# Side-chain swaps in an antibody against a HicA family toxin

The target is a type II toxin-antitoxin system HicA family toxin from a Candidatus Woesearchaeota archaeon.

Target sequence (residues unprefixed): MKIPRNISGIEVIKVLVKYYGWEVYRRQGSHVTLKKRSEVEILTVPLHFQLDIGTFLAILRKANIEKEDFLKKL

Starting antibody Fv (heavy chain H:, light chain L:, each numbered sequentially): VH: EVQLQQSGAELVRPGASVKLSCTASGFTLTNGYVHWVKQRPEQGLEWIGRIYPSDGDTRYAPKFQDKATITADTSSNTAYLQLSSLTSEDTAVYYCTRDYYKGNDYEDYWGQGTTLTVSS VL: DIQMTQTTSSLSASLGDRVTISCRASQDIDEAVNWYQQKPDGTVKLLIYYADDLASGVPSRFSGSGSGTDYSLTISNLEQEDIATYFCQQYYDHPYTFGGGTKLEIK

Here is the predicted structure of the unmutated complex.
């Protein structure tokens, strides 16, 4: 399944919150920080219309989410 | 016509700084990333970093963190690469690149390159 | 950093040939690979993205394949205009990195 080149930060946040148990913790300008109760880690998601693909993939790795599973939720 | 136009060749002395430019025409820089790439014959292509011009968000390769500063001016539709404390290792051709969407079509655009020569 | 290795630095082939250029990543990069063409005049063009997707306006004689750590670019029915250097690039994780390039010459 191809990674769409136009995945936005808002779309990523929505999927993380709806399906993977992440919660919005803070917004500072064009970035959103998410936390998950069972995790020490935080995620930072830029509110860009077209996320840099490396950034998108790094968010998924840090969240321990399979790319194919995530893309099905978009 | 969609293109990235880069500034002209530079000949500079060691220890100086230089600022290279990359101007978009036919599209605006505000909705995507501009990347900078260094090319030397012996070292190939190296990704320097990138910027999201509308908010100034940057990311750099670690080896360029203290060498390069990437900026953008959305009013002039131009991205910049500043290189400091120049040495002979900075002699290279520098490219800017930007991806472009039109419907389902995907491609990226490369500027023509700017040759920087650092010579004593 | 993810290292991208193109072990073949130059290739020589005849018009009409099929050539394959290889690229190996130092870790699994989940098909996050571009292939670029750089002409002798320095002009750079994206050929393939996501390992096997053809970029807009690129002839169908170019194709990509691979998964995991091993990727390749195939050029079928070689034409004179294909004289260039070909680079793979990963965008799986920062910093993005390129292979060393494979220079293609036509006999």
């Amino acid at each position: 399944m191809k990674i769409p080149r136009n995945i936005s930060g808002i779309e990523v946040i929505k999927v993380l919150v709806k399906y993977y148990g992440w919660e919005v913790y803070r917004r500072q300008g064009s970035h959103v920080t998410l936390k998950k109760r069972s995790e020490v880690e935080i995620l930072t998601v830029p509110l860009h219309f077209q996320l840099d693909i490396g950034t998108f993939l790094a968010i998924l790795r840090k969240a321990n989410i399979e790319k194919e599973d995530f893309l099905k939720k978009l | 016509e969609v293109q990235l136009q880069q500034s002209g060749a530079e000949l500079v002395r060691p220890g100086a700084s230089v600022k290279l430019s990359c101007t978009a025409s036919g599209f605006t820089l505000t909705n995507g990333y501009v990347h900078w790439v260094k090319q030397r014959p012996e070292q190939g292509l190296e990704w320097i970093g990138r910027i999201y011009p509308s908010d100034g968000d940057t990311r750099y390769a670690p080896k360029f963190q203290d060498k390069a500063t990437i900026t953008a001016d959305t009013s002039s539709n131009t991205a910049y690469l500043q290189l400091s404390s120049l040495t002979s290792e900075d002699t290279a051709v520098y490219y800017c690149t930007r991806d472009y969407y039109k419907g389902n079509d995907y491609e990226d655009y490369w500027g023509q390159g700017t040759t920087l020569t650092v010579s004593s | 950093d993810i290292q991208m290795t193109q072990t073949t630095s130059s290739l020589s082939a005849s018009l009409g040939d099929r050539v394959t250029i290889s690229c190996r990543a130092s870790q699994d990069i989940d098909e996050a690979v571009n292939w670029y063409q750089q002409k002798p005049d320095g002009t750079v063009k994206l050929l393939i993205y996501y390992a096997d997707d053809l970029a807009s306006g690129v002839p169908s004689r170019f194709s990509g394949s691979g998964s995991g750590t091993d990727y390749s670019l195939t050029i079928s029915n070689l034409e004179q205009e294909d004289i260039a250097t070909y680079f793979c690039q990963q965008y799986y994780d920062h910093p993005y990195t390129f292979g060393g390039g494979t220079k293609l010459e036509i006999k």

All structures and binding effects here are model predictions, so experiments might show something different.

## Mutant 1

L:Tyr50 touches Ile3 and Arg5 and hydrogen-bonds to the Ile3 backbone. Which way does binding move with isoleucine in its place?

Prediction: Neither way, appreciably, so the starting design remains the incumbent. Isoleucine lies against Lys2 and Arg5, which may offset the lost hydrogen bond.

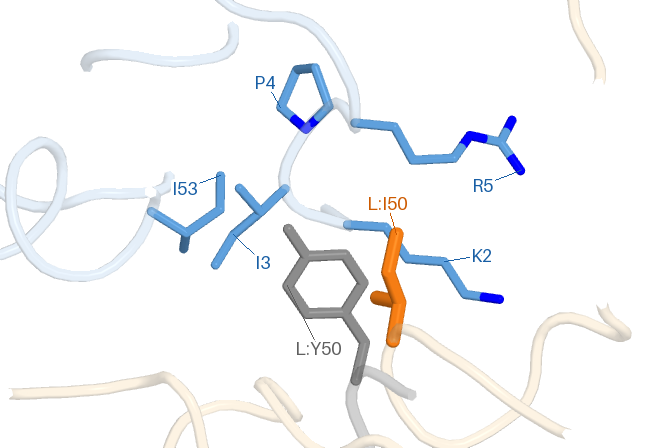
Isoleucine (orange) in place of L:Tyr50 (gray), with target residues Lys2, Ile3 and Arg5 in blue. The close-ups each come from a single predicted structure, whose polar contacts are dashed; only those that persist from model to model count as bonds in the text.

## Mutant 2

H:Tyr33 contacts His48, Leu51 and Asp52, hydrogen-bonding to His48 and the Asp52 backbone. Does asparagine in its place cost any binding?

Prediction: No, it gains a great deal, and this mutant becomes the incumbent. Asparagine hydrogen-bonds to the Gln50 backbone, and L:Tyr49 meets Arg5, although H:Arg50 and H:Asp57 lose polar contacts. A short amide may suit this loop's backbone better than a bulky ring does.

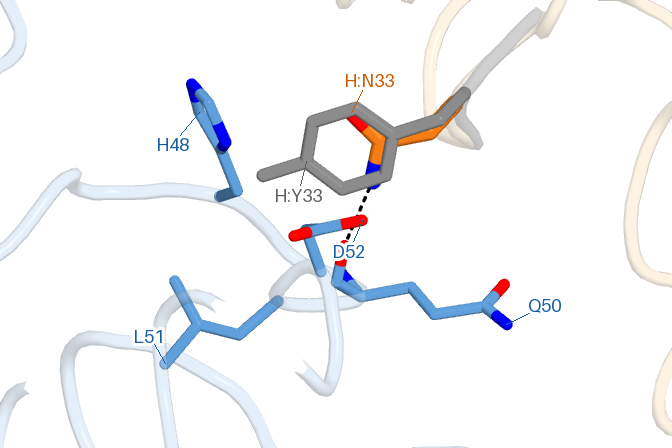
Asparagine in place of H:Tyr33, with His48, Gln50, Leu51 and Asp52.

## Mutant 3

H:Asp55 hydrogen-bonds to Ser30 and His48. Would glutamate in its place make the binder better?

Prediction: Probably not; it looks far worse. Glutamate keeps both bonds, but nearby H:Asp57 loses contact with His31. The extra methylene may displace the binder's loop, though the contacts hardly explain so large a drop.

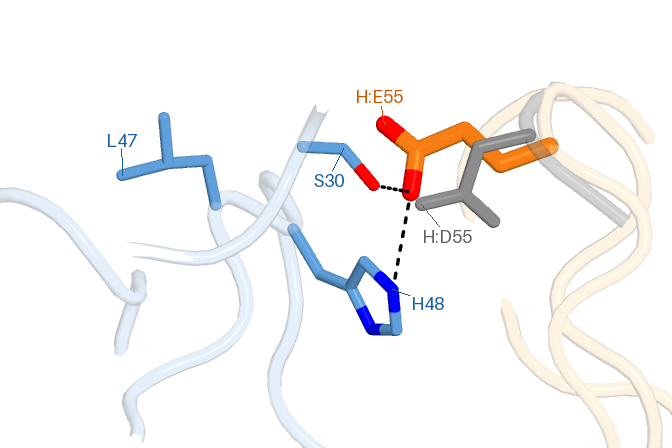
Glutamate in place of H:Asp55, with Ser30 and His48.

## Mutant 4

H:Asn33 bonds to the Gln50 backbone, while L:Tyr50 now touches Lys2 and Ile3 and hydrogen-bonds to Lys67. How does binding change with phenylalanine in place of H:Asn33 and asparagine in place of L:Tyr50?

Prediction: It deteriorates. Phenylalanine rests against His48, Leu51 and Asp52, and L:Asn50 hydrogen-bonds to Lys2 and Ile3. Losing the Gln50 bond may matter, but either swap could be responsible.

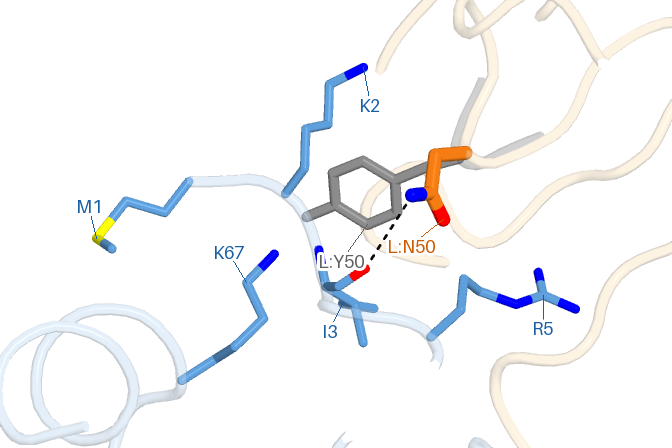
Asparagine in place of L:Tyr50, with Lys2, Ile3 and Lys67.

## Mutant 5

Does alanine in place of H:Asn33, the Gln50 backbone's partner, cost any binding?

Prediction: Yes, a great deal. No reliable bound arrangement emerges, so the new contacts are unknown. Alanine lacks a hydrogen-bonding side chain, which suggests that smallness alone is insufficient here.

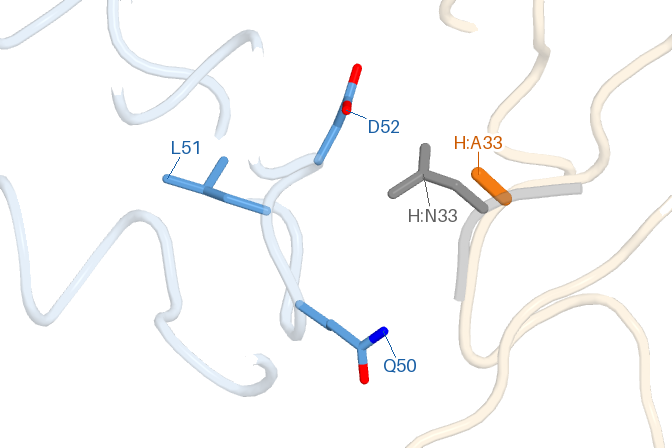
Alanine in place of H:Asn33, with Gln50, Leu51 and Asp52.

## Mutant 6

H:Asn33 holds the Gln50 backbone, and L:Asp52 forms a salt bridge with Lys2. Would leucine in place of H:Asn33 and threonine in place of L:Asp52 improve the binder?

Prediction: Probably not; it looks much worse. The modelled complex is too uncertain to read. Leucine resembles asparagine in size but is nonpolar, and threonine lacks aspartate's charge; either loss could hurt.

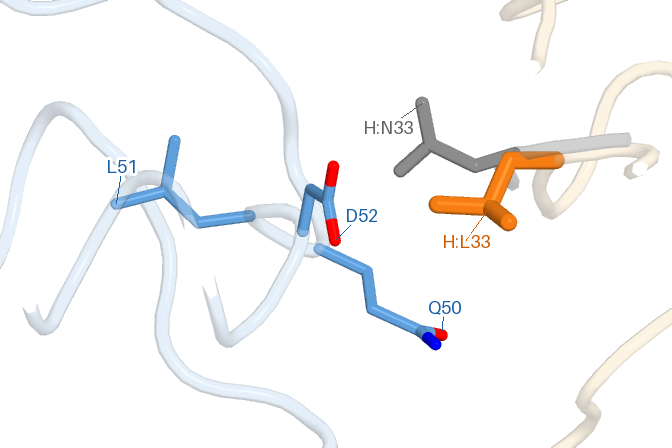
Leucine in place of H:Asn33, with Gln50, Leu51 and Asp52.

## Mutant 7

L:Asp53 also forms a salt bridge with Lys2. In which direction does glutamate in its place shift binding?

Prediction: Binding stays about level, and the incumbent stands. Glutamate touches Lys2 without the bridge, while L:Glu31 gains one. Neighbouring acids seem able to cover for each other.

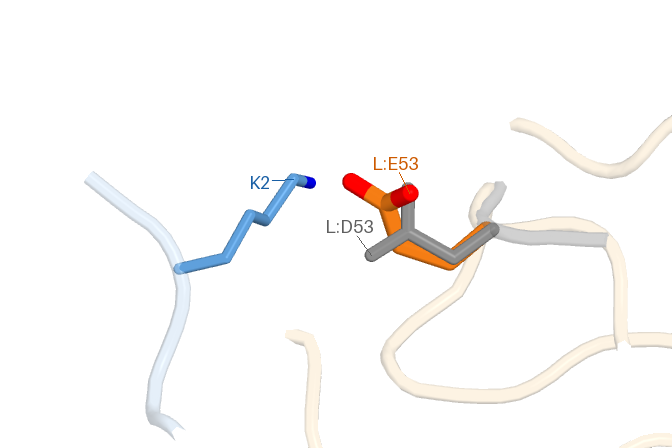
Glutamate in place of L:Asp53, with Lys2.

## Mutant 8

L:Ala55 has no lasting contact with the target. Is any binding lost with glutamate in its place?

Prediction: No, binding improves, making this the incumbent. Glutamate forms a salt bridge with Arg5, which gives up hydrogen bonds to H:Tyr106 and L:Tyr91, while H:Tyr106 gains contact with Asn6 and Gln50. The new charge pair plausibly outweighs those losses.

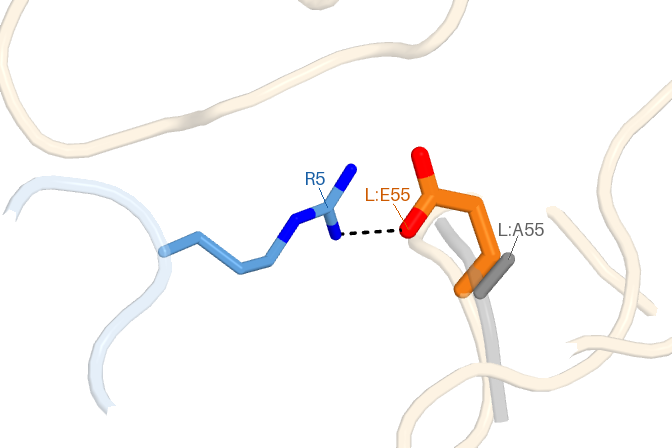
Glutamate in place of L:Ala55, with Arg5.

## Mutant 9

H:Asn33 still bonds to the Gln50 backbone. Would restoring tyrosine in its place help now?

Prediction: Probably not; it looks far worse. The ring regains His48, Leu51 and Asp52, and H:Arg50 again pairs with Asp52, but the Gln50 bond and H:Asp99's salt bridge with Arg5 disappear. Accommodating the ring may compromise more valuable interactions.

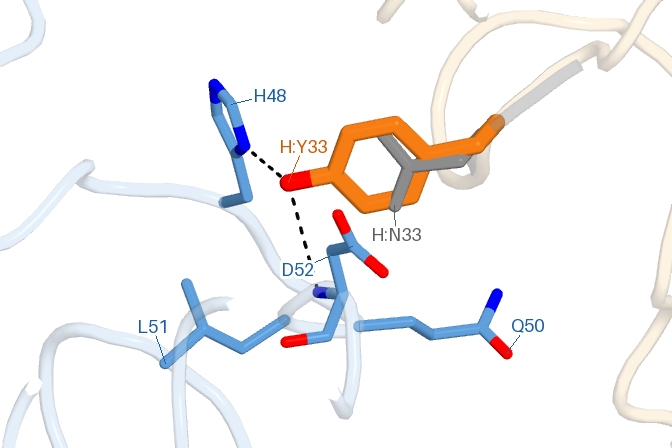
Tyrosine in place of H:Asn33, with His48, Gln50, Leu51 and Asp52.

## Mutant 10

L:His94 hydrogen-bonds to Asp52 and touches Gly54 and Thr55. Which way does binding go with tyrosine in place of both L:His94 and Gln50's partner, H:Asn33?

Prediction: Sharply down. L:Tyr94 bonds to Asp52 and Thr55, while H:Tyr33 sits as in mutant 9. That mutant suggests the heavy-chain swap is enough to explain the drop.

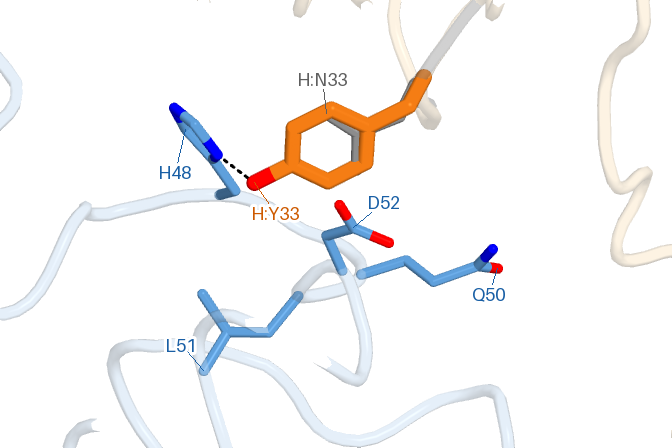
Tyrosine in place of H:Asn33, with His48, Gln50, Leu51 and Asp52.

## Mutant 11

L:Ala32 makes no consistent target contact, while L:His94 meets Asp52, Gly54 and Thr55. Do valine in place of L:Ala32 and tyrosine in place of L:His94 cost any binding?

Prediction: No, binding gains, and both swaps join the incumbent. Valine reaches Leu57, and tyrosine hydrogen-bonds to Asp52 and to Thr55's side chain and backbone. H:His35 gains a bond to Asp52, and H:Arg50 one to Thr55. Hydrophobic packing and a richer polar network may both contribute, but their shares cannot be separated.

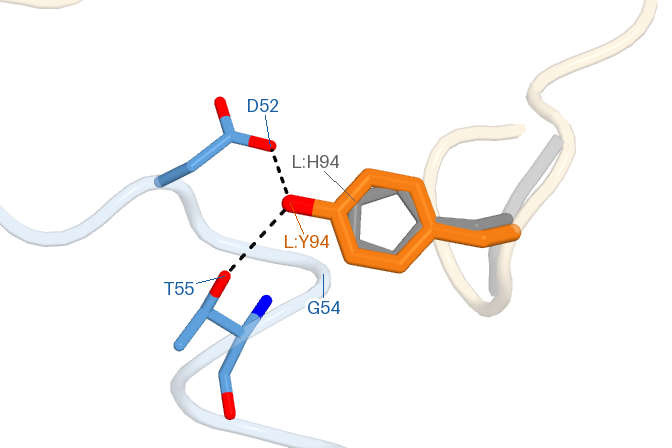
Tyrosine in place of L:His94, with Asp52, Gly54 and Thr55.

## Mutant 12

H:Tyr106 lies against Arg5, Asn6 and Gln50, and its backbone bonds to Arg5. Would leucine in its place make a better binder?

Prediction: Probably not; it looks unchanged, so tyrosine stays. Leucine keeps only the packing against Arg5, which L:Tyr50 now touches too. The ring's other contacts appear dispensable.

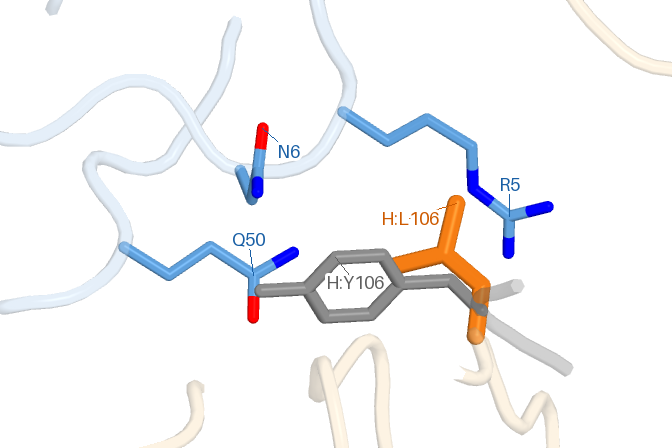
Leucine in place of H:Tyr106, with Arg5, Asn6 and Gln50.

## Mutant 13

L:Tyr96 nestles against Asp52 and Gly54, hydrogen-bonding to the former's side chain and the latter's backbone. How does binding respond to leucine in its place?

Prediction: It deteriorates greatly. Leucine makes no lasting contact, H:His35 loses its Asp52 bond and L:Val32 leaves Leu57, although H:Asn33 gains a bond to Asp52. Tyrosine's reach and hydroxyl probably anchor this patch.

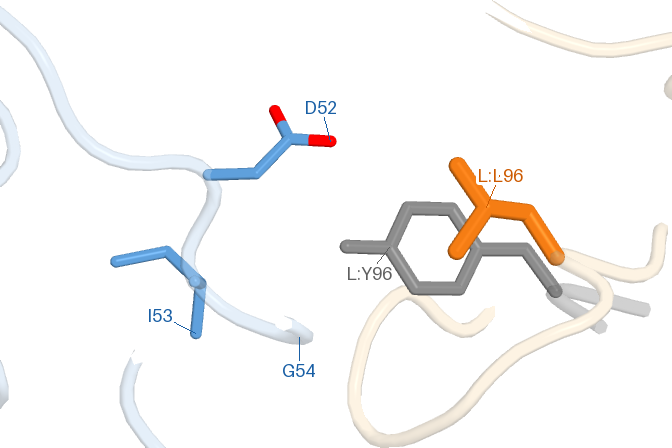
Leucine in place of L:Tyr96, with Asp52, Ile53 and Gly54.

## Mutant 14

H:Arg50 hydrogen-bonds to Thr55. Does methionine in its place sacrifice any binding?

Prediction: Yes, a large amount. Methionine rests on Asp52 without bonding to Thr55, H:Asn33 loses Gln50 and Asp52, and H:Asn31 leaves Phe49. Arginine's polar tip may help align the heavy chain with this stretch.

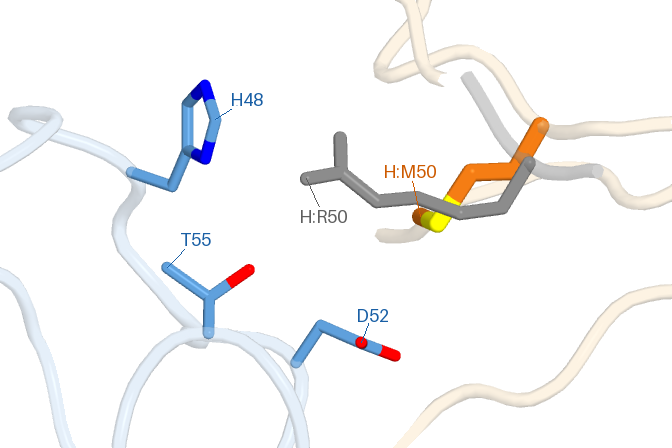
Methionine in place of H:Arg50, with His48, Asp52 and Thr55.

## Mutant 15

H:Asp55 bonds to Ser30 and His48, and L:Tyr91 contacts Ile53. Would serine in place of H:Asp55 and phenylalanine in place of L:Tyr91 be an improvement?

Prediction: Probably not; the mutant looks far worse. Serine only grazes Ser30, and phenylalanine just brushes Ile53 and Gly54. Serine may be too short to replace aspartate's bonds, but the missing tyrosine hydroxyl could also matter.

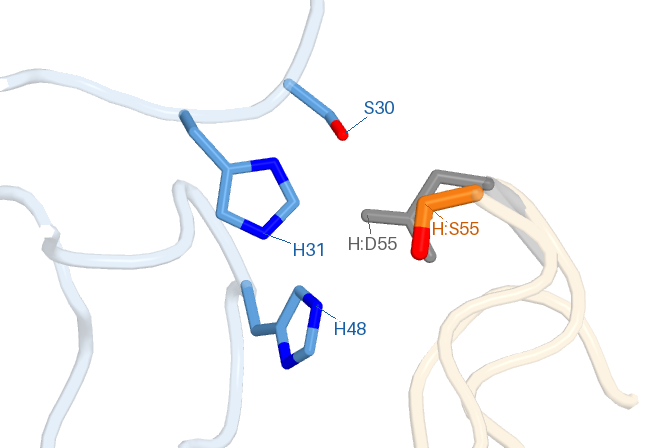
Serine in place of H:Asp55, with Ser30, His31 and His48.

## Mutant 16

H:Asn33 bonds to the Gln50 backbone and touches Asp52; H:Asp99 pairs with Arg5 and hydrogen-bonds to Gln50. Where does binding go with leucine in place of each?

Prediction: Steeply downward. H:Leu33 touches Asp52 and H:Leu99 touches Arg5, but their predecessors' polar bonds are gone. Setting hydrocarbon against charged residues is probably unfavourable, though neither swap is tested alone.

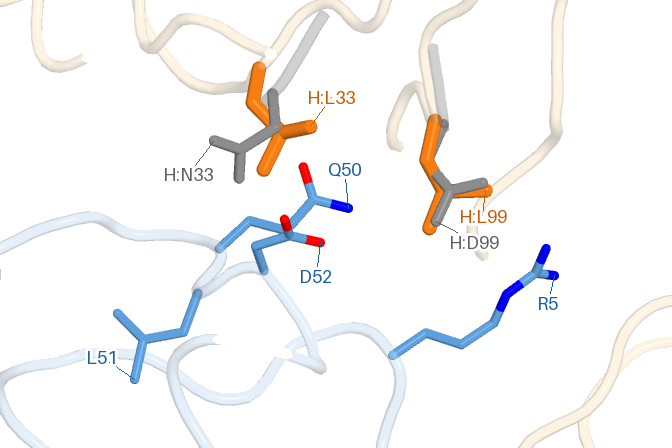
Leucines in place of H:Asn33 and H:Asp99, with Arg5, Gln50 and Asp52.

## Mutant 17

H:Tyr52 leans on His48 and bonds to the Phe49 backbone; L:Tyr94 bonds to Asp52 and Thr55. Is there a binding cost to leucine in place of H:Tyr52 and isoleucine in place of L:Tyr94?

Prediction: Yes, a heavy one. Leucine retains only His48, isoleucine has no stable partner, and H:Asn33 loses its contacts. Removing either tyrosine's hydrogen bonds could explain the decline.

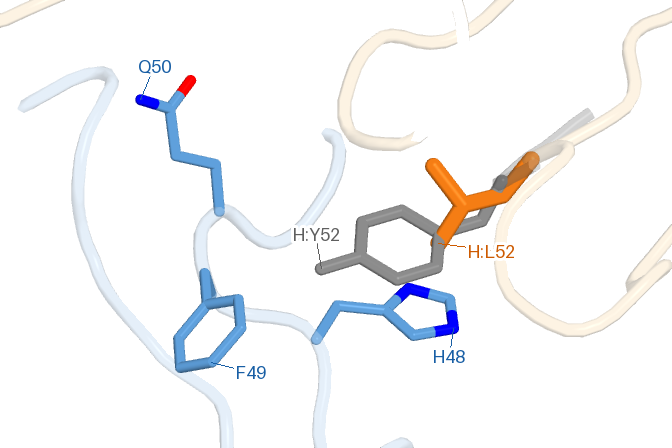
Leucine in place of H:Tyr52, with His48, Phe49 and Gln50.

## Mutant 18

L:Tyr94 and L:Tyr96 together hydrogen-bond to Asp52, Gly54 and Thr55. Would glutamine in place of L:Tyr94 and threonine in place of L:Tyr96 improve the binder?

Prediction: Probably not; it looks much worse. Glutamine keeps Asp52 and Gly54 but misses Thr55, and threonine makes no sustained contact. Polarity without tyrosine's reach seems insufficient, and mutant 13 suggests that losing L:Tyr96 alone could account for this.

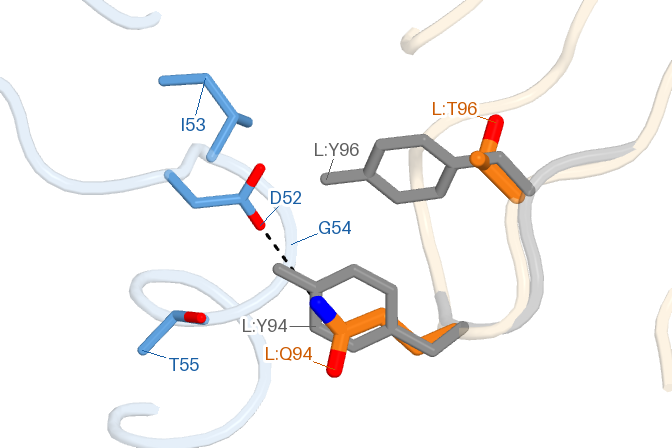
Glutamine and threonine in place of L:Tyr94 and L:Tyr96, with Asp52, Gly54 and Thr55.

## Which design comes out ahead?

Mutant 11 is the overall best, predicted to bind far better than the starting design. It carries H:Asn33, L:Val32, L:Glu55 and L:Tyr94.

Final sequence: VH: EVQLQQSGAELVRPGASVKLSCTASGFTLTNGNVHWVKQRPEQGLEWIGRIYPSDGDTRYAPKFQDKATITADTSSNTAYLQLSSLTSEDTAVYYCTRDYYKGNDYEDYWGQGTTLTVSS VL: DIQMTQTTSSLSASLGDRVTISCRASQDIDEVVNWYQQKPDGTVKLLIYYADDLESGVPSRFSGSGSGTDYSLTISNLEQEDIATYFCQQYYDYPYTFGGGTKLEIK

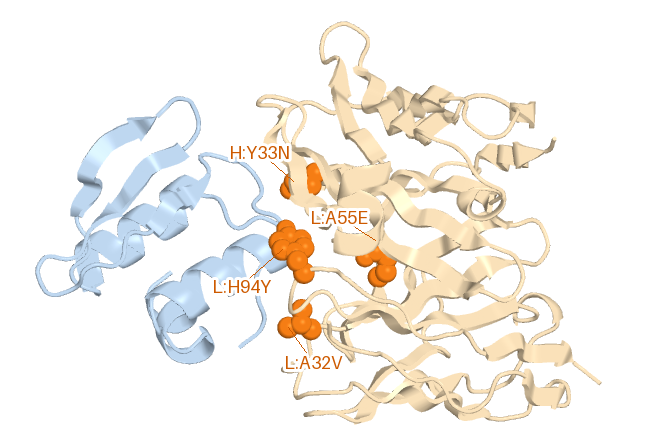
The final complex, with the target pale blue, the binder pale orange and the changed side chains as orange spheres.

## What does this target want from a binder?

The predictions favor well-placed hydrogen bonds along the target's His48 to Thr55 stretch: a compact amide at H:33, arginine at H:50, tyrosine at L:96 and a short acid at H:55, which also meets Ser30. They also favor glutamate at L:55, facing Arg5. Paired swaps give less certain support to tyrosines at H:52 and L:94, aspartate at H:99 and a small hydrophobic residue at L:32, against Leu57.

L:50, L:53 and H:106 each tolerate the single swap tried. The predictions argue against rings or nonpolar residues at H:33, a longer acid at H:55, and trading the central polar bonds for hydrophobic contact.